# Mutating a minibinder against chorismate mutase

The target is chorismate mutase from Calorimonas adulescens.

Target sequence: MGDERMVRGIRGATTCENTAASIEEAVMELTSAMMEENDVAPEDVACIIYSVTSDIDAVFPASCARKLGLNNVALLDVQEMAKPGDLHHCIRALMLVNTDKRQDEMRFVYLREAEALRPDKVGK

Starting binder sequence: GEIVEFEYNPDDPEDLFLYYRIERLKRKLKKADEEEAEELREAIREIAEELRERLKGGPRRFVRLELN

Structure prediction before any mutation:
Amino acid sequence: MGDERMVRGIRGATTCENTAASIEEAVMELTSAMMEENDVAPEDVACIIYSVTSDIDAVFPASCARKLGLNNVALLDVQEMAKPGDLHHCIRALMLVNTDKRQDEMRFVYLREAEALRPDKVGK
Amino acid sequence: GEIVEFEYNPDDPEDLFLYYRIERLKRKLKKADEEEAEELREAIREIAEELRERLKGGPRRFVRLELN
């Protein structure tokens, strides 16, 4: 039933101020929550892609995430699509993992002001 | 409310996971009813004690939490 390892995606998002310290705190909080809520160890993470809104540029999210023991994980930082009306000061994460859990068992994580981005709140 | 104090090593990934688990429990505590709140407080106390027991040489960050 979900006993074999498959690749699954986990979405996450949070907000912060544009300082190195604030970005680091937000990224470590978000990334650790995404891993713990889905029972993921560092060796199970295939990659993480972080996007940032245009108002976040003080430090690379990926460099902050490595402190959680992710030095062997492929990490990428990208610019988020600039859509008018989008949430400001936002860091989003897409984590791909090897897991025996089913796709519908993945738990997406939305923290701080990014709770507004939860699928059950956005209307799709 | 109750004060919980501990230290952790910000360069130790396992300490960081424990610390951020406390932060997540604190966030849940703000929204919890009283029965759930006491369970969350106990979980926070247990993690704080684990961090105290793990503490050894290395850099340290001191934390003082007030529980509701």

Every structure and outcome here is a computed prediction, and none has been tested by experiment.

1. Problem: Do the binder mutations Y19L and R21K undermine what the starting design does well? Solution: Yes, predicted binding falls sharply. On the binder's first helix, Tyr19 only grazes target Glu25, while Arg21 forms a salt bridge with target Glu36. Lysine keeps the charge, yet the variant has no reliable placement on the target, and either mutation could be responsible. The starting sequence remains the working design.

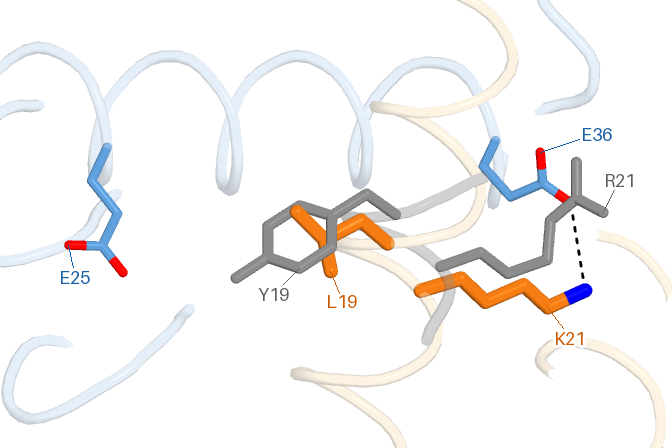
R21K and Y19L beside target Glu25 and Glu36, with old side chains gray, new ones orange and target residues blue. Here and below, any dashes link polar atoms that lie close in one sampled model; the discussion ignores those that don't recur across predictions.

2. Problem: Can I order F17Y, Y20L and R24K together without worrying about predicted binding? Solution: No, it drops steeply. Binder Phe17 rests against target Ser32, Met35, Glu36 and Leu68, and binder Tyr20 against target Glu25, Met28 and Glu29. Binder Arg24 touches target Ala33 and pairs with Glu36. With all three altered, no dependable complex emerges.

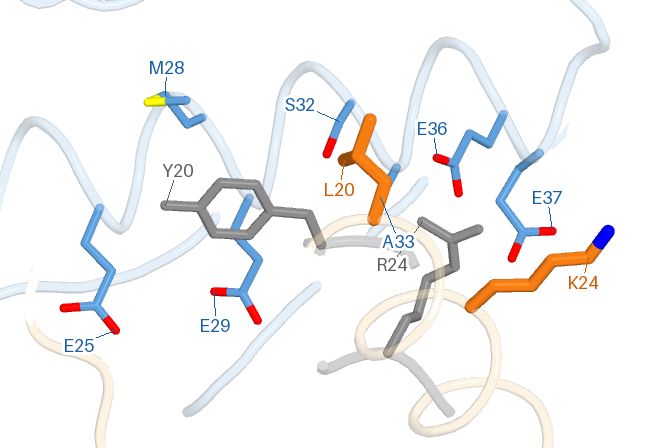
Y20L and R24K near target Glu25, Met28, Glu29, Ala33 and Glu36.

3. Problem: I'm tempted to drop the F17M, E23K and R27Y variant. Would I miss a better predicted binder? Solution: No, modelled binding declines. Binder Met17 keeps only target Ser32 from the ring's former partners, and binder Tyr27 loses arginine's salt bridge to target Glu29. A new bridge from binder Lys23 to target Glu25 apparently cannot repay those losses.

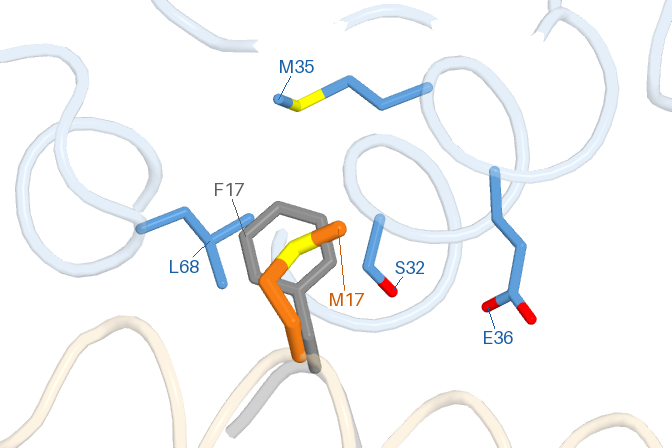
F17M among target Ser32, Met35, Glu36 and Leu68.

4. Problem: True or false: F17G would outperform the working design. Solution: False, it is predicted to do far worse. Glycine removes the ring that lies against target Met35 and Leu68, and the binder's placement becomes uncertain. Lost hydrophobic packing is a likely cause, though glycine may also loosen the helix.

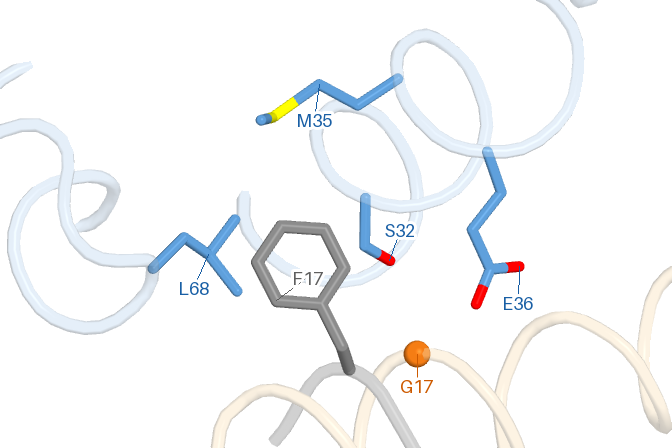
F17G beside target Ser32, Met35, Glu36 and Leu68.

5. Problem: Do L16E, Y20R and R61M undermine the working design? Solution: Yes, severely, with no convincing complex predicted. Binder Leu16 normally nestles against target Met28, Lys67 and Leu68, a largely greasy patch where a charge is probably costly. Binder position 20 also trades its ring for a charge, while binder Arg61, on the second strand, has no lasting target contact to lose.

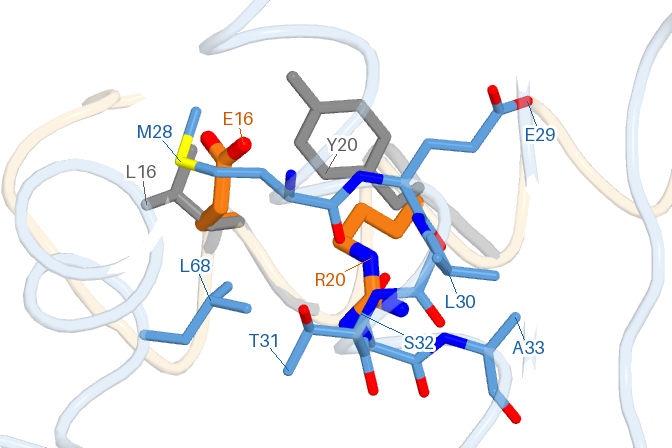
Y20R and L16E, overlaid on the earlier pose, near target Met28, Glu29 and Leu68.

6. Problem: Can I order Y20L alone and expect binding to hold? Solution: No, expect a large drop. The binder no longer docks in a clear way. Leucine is hydrophobic but shorter than tyrosine, which suggests that target Met28 and the carbon stems of target Glu25 and Glu29 need broader cover.

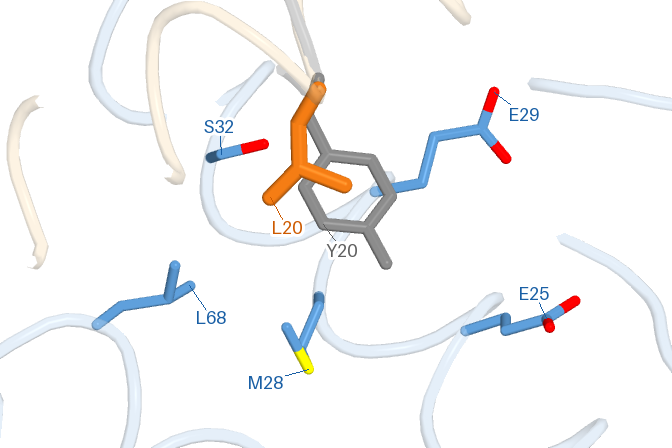
Y20L facing target Glu25, Met28 and Glu29.

7. Problem: Would leaving R21L with R24Y off the panel mean missing a better predicted binder? Solution: No, computed binding weakens. Both binder arginines form salt bridges with target Glu36, and neither replacement carries a charge. Leaving that acid unpaired is a plausible cause, although the new arrangement is too uncertain to read.

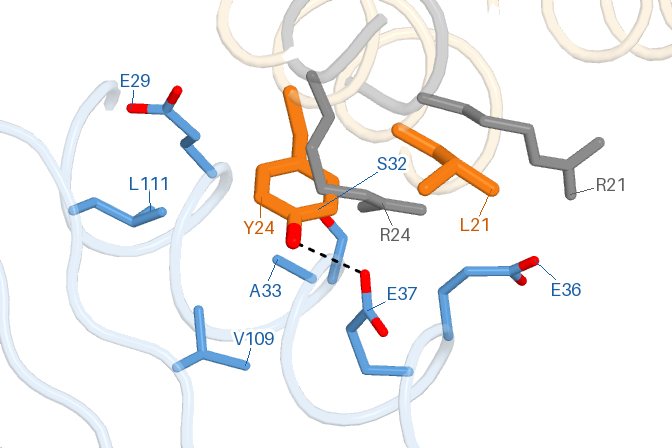
R24Y and R21L near target Ala33, Glu36 and Leu111.

8. Problem: True or false: L16Q with R61L would beat the working design. Solution: False, the prediction is far poorer, with no settled binding position. Binder Arg61 makes no stable target contact, so suspicion falls on binder Gln16, a polar amide replacing the leucine beside target Met28 and Leu68. The paired trial cannot prove this.

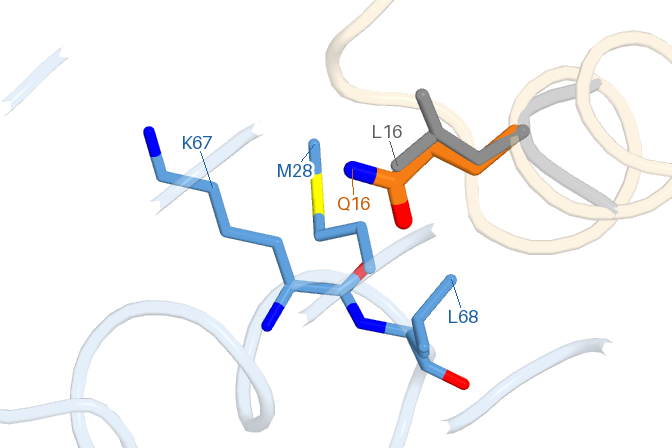
L16Q, overlaid on the earlier pose, with target Met28, Lys67 and Leu68.

9. Problem: Does R24K alone undermine the working design? Solution: Yes, predicted binding weakens. Binder Lys24 bridges to target Glu36 and Asp39, hydrogen-bonds to the Glu36 backbone and touches target Glu37. However, the binder shifts: its Leu16 leaves target Lys67 and Leu68, and its Tyr20 exchanges target Met28 for Ala33 and Glu36. The new contacts seem to be worth less than the original packing.

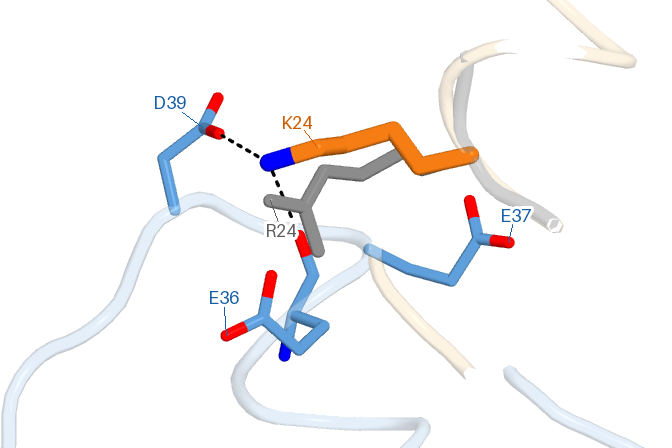
R24K with target Glu36, Glu37 and Asp39, the old binder laid onto the new pose.

10. Problem: Can I order L16F, Y20F and R27W together without risking predicted binding? Solution: No, it falls a long way, and the docking is unresolved. The binder gains bulk at position 16, loses the Tyr20 hydroxyl and gives up the bridge from its Arg27 to target Glu29. Any of these could matter, so hydrophobic rings alone do not guarantee a fit.

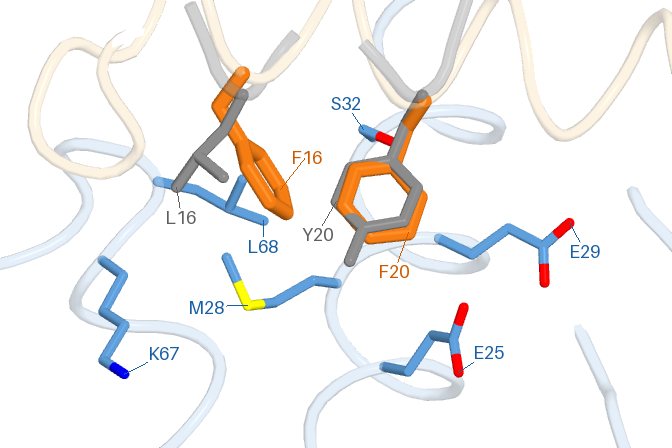
Y20F and L16F near target Glu25, Met28, Glu29, Lys67 and Leu68.

11. Problem: I'm tempted to drop P13Y with E42A. Would I miss a better predicted binder? Solution: Yes, keep it, because modelled binding improves. Binder Tyr13 retains proline's contacts with target Leu68 and Gly69 and also reaches target Pro42. Binder position 42, on the second helix, has no regular target contact before or after, so the ring is the likelier contributor, though it is not tested alone. Both mutations enter the working design.

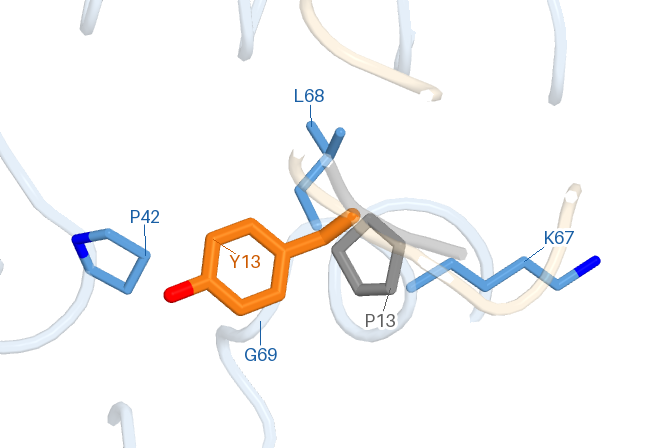
P13Y beside target Pro42, Lys67, Leu68 and Gly69.

12. Problem: True or false: L16K, Y20F and R27K together would outperform the new working design. Solution: False, they are predicted to fall far behind, without a trustworthy complex. Binder Leu16 again gives way to a charge near target Met28 and Leu68. That may be costly, but so may removing the binder's Tyr20 hydroxyl or altering its bridge to target Glu29.

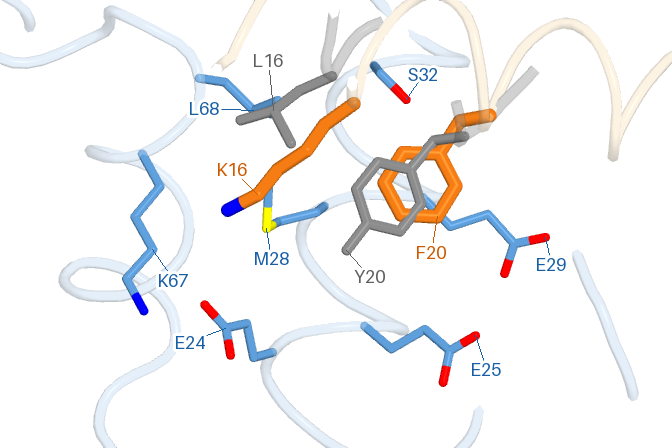
Y20F and L16K near target Glu25, Met28, Glu29, Lys67 and Leu68.

13. Problem: Does R27N undermine what the working design does well? Solution: Yes, computed binding declines. Binder Arg27 bridges to target Glu29 and leans on target Arg112 despite their like charges. Asparagine removes that repulsion but offers only a hydrogen bond to Glu29, apparently a poor trade in this setting.

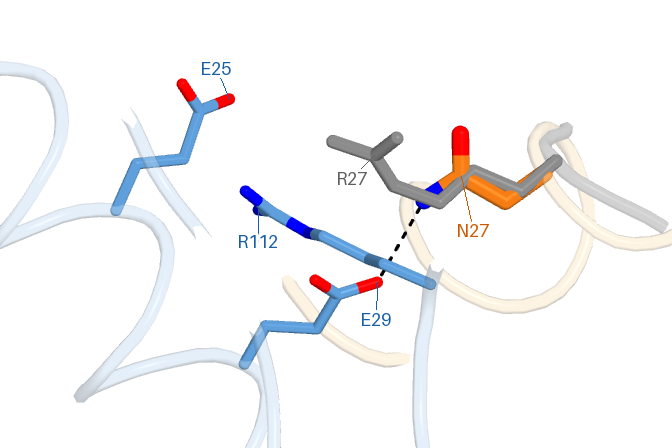
R27N with target Glu25, Glu29 and Arg112.

14. Problem: Can I order Y13F without worrying about predicted binding? Solution: No, it drops. Binder Phe13 still meets target Leu68 and Gly69 but no longer reaches target Pro42. Only the hydroxyl differs, suggesting that the tip of tyrosine supplies useful reach.

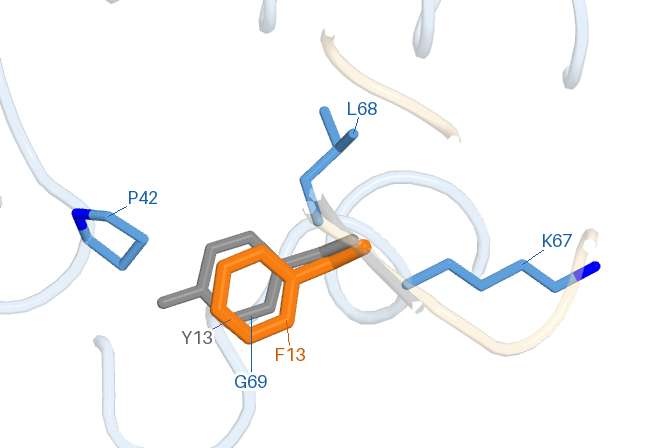
Y13F beside target Pro42, Lys67, Leu68 and Gly69.

15. Problem: Would dropping E23V from the panel mean missing a better predicted binder? Solution: Yes, it is expected to bind better. Binder Glu23 sits near target Glu25, acid against acid. Valine merely brushes target Glu29, so the gain probably comes more from removing repulsion than from new packing. E23V joins the working design.

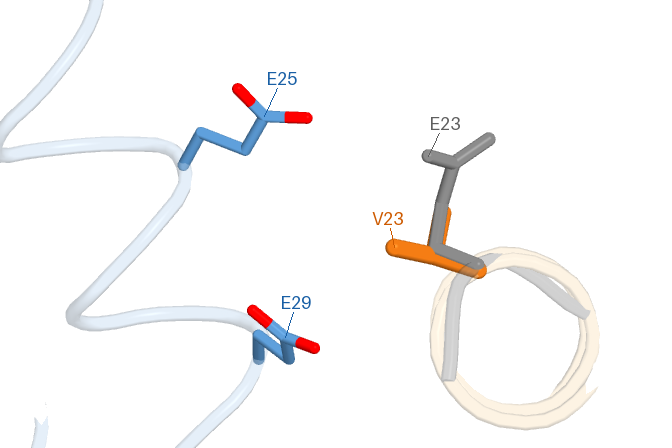
E23V facing target Glu25 and Glu29.

16. Problem: True or false: R27T with K31N would beat the working design. Solution: False, it is predicted to underperform. Binder Thr27 hardly reaches target Glu29, and binder Asn31 loses lysine's link to target Glu115. Giving up these salt bridges with little in return probably explains the decline, though their shares are unknown.

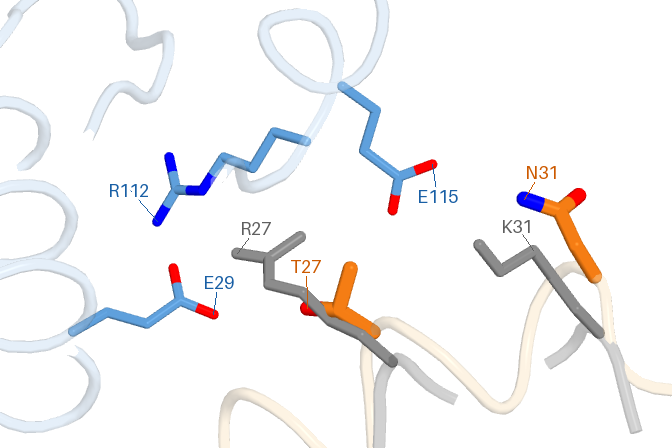
R27T and K31N near target Glu29, Arg112 and Glu115.

17. Problem: Do R27N, E53R and R60Q undermine the working design? Solution: No, they are predicted to build on it, and all three are carried forward. Binder Asn27 again hydrogen-bonds to target Glu29. Binder Val23 now settles against target Glu25 and Glu29, and binder Arg24 reaches target Leu111 while losing hydrogen bonds to target Ser32 and the Glu29 backbone. Binder Arg53, on the second helix, and Gln60, in a loop, make no persistent target contact. Since R27N alone loses ground in trial 13, the difference may lie in Val23 or in indirect effects of the other two mutations.

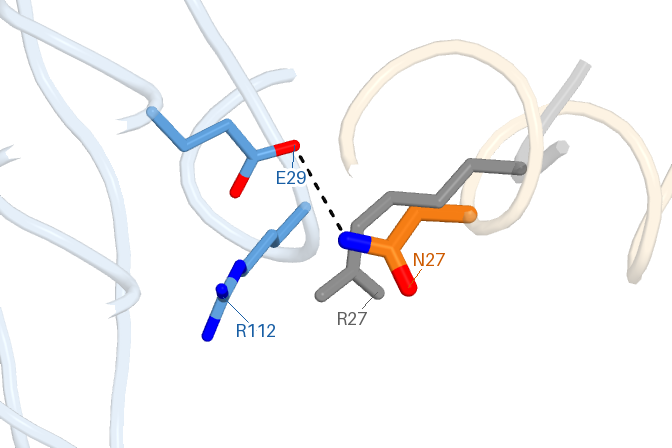
R27N with target Glu29 and Arg112.

18. Problem: Can I order Y13N with R21M and expect binding to hold? Solution: No, expect a steep loss and no well-defined complex. Binder Asn13 is probably too small to span target Pro42, Leu68 and Gly69, and binder Met21 cannot form a salt bridge with target Glu36. Either or both may be responsible.

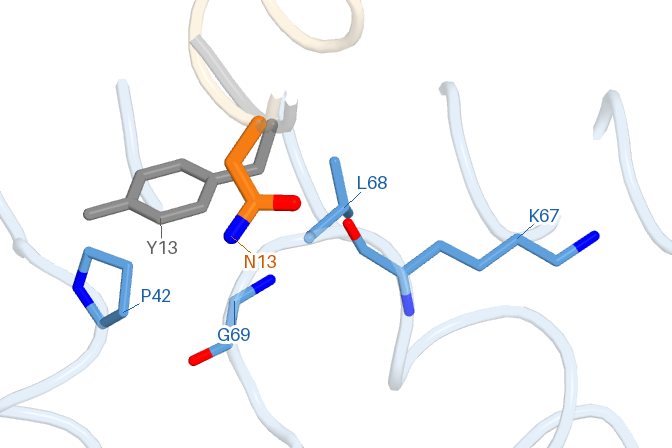
Y13N, overlaid on the earlier pose, with target Pro42, Lys67, Leu68 and Gly69.

19. Problem: I'm tempted to drop F62Y. Would I miss a better predicted binder? Solution: No, modelled binding is about the same. Neither ring at binder position 62, on the second strand, engages the target consistently, which fits the tie. The working design keeps Phe62.

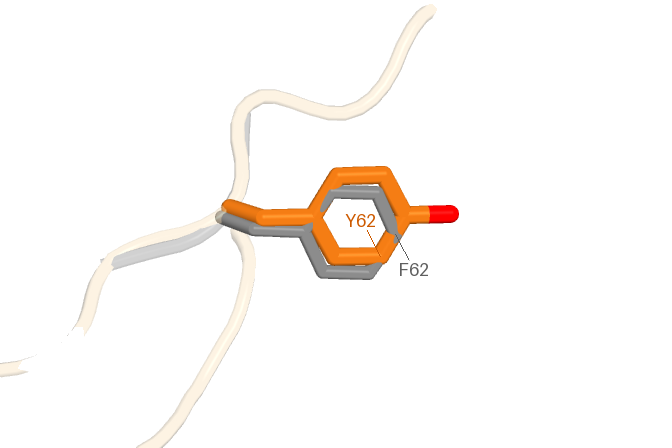
F62Y, with no target residue close enough to be drawn.

The best design overall comes from trial 17. It carries P13Y, E23V, R27N, E42A, E53R and R60Q, has a confidently modelled interface, and is predicted to be far better than the start.

Final binder sequence: GEIVEFEYNPDDYEDLFLYYRIVRLKNKLKKADEEEAEELRAAIREIAEELRRRLKGGPQRFVRLELN

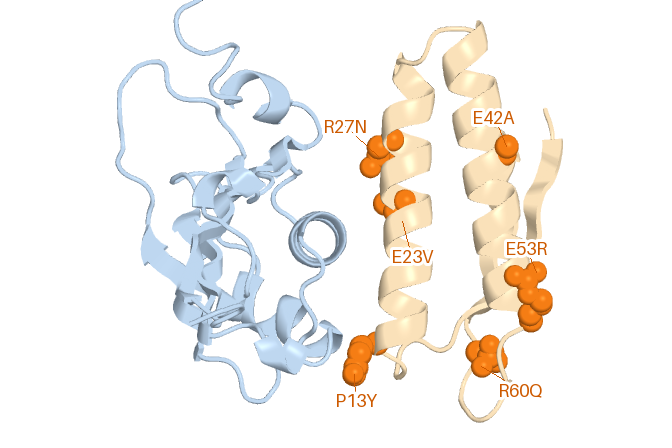
The whole final complex, with the target pale blue, the binder pale orange and side chains that differ from the start as orange spheres.

The predictions favor a binder whose first helix carries the interface. At one end they favor Tyr13, long enough to reach target Pro42, then Leu16 beside target Lys67 and the ring of Phe17 against target Met35 and Leu68. Binder Tyr20 supplies a broad face over target Glu25, Met28 and Glu29.

Along the target's acidic stretch, they favor binder arginines at 21 and 24 to pair with target Glu36, and a small neutral valine at 23. Binder position 27 needs a polar partner for target Glu29: arginine serves, and asparagine comes out ahead only alongside the later mutations. Binder Lys31 adds a salt bridge, to target Glu113 in the final model.

The predictions argue against replacing the binder's rings at 17 and 20, removing the hydroxyl at 13, placing an acid at 23, or treating lysine as equal to arginine at 24. Polar or bulkier residues at binder position 16 also look risky, although they appear only in combination with other mutations.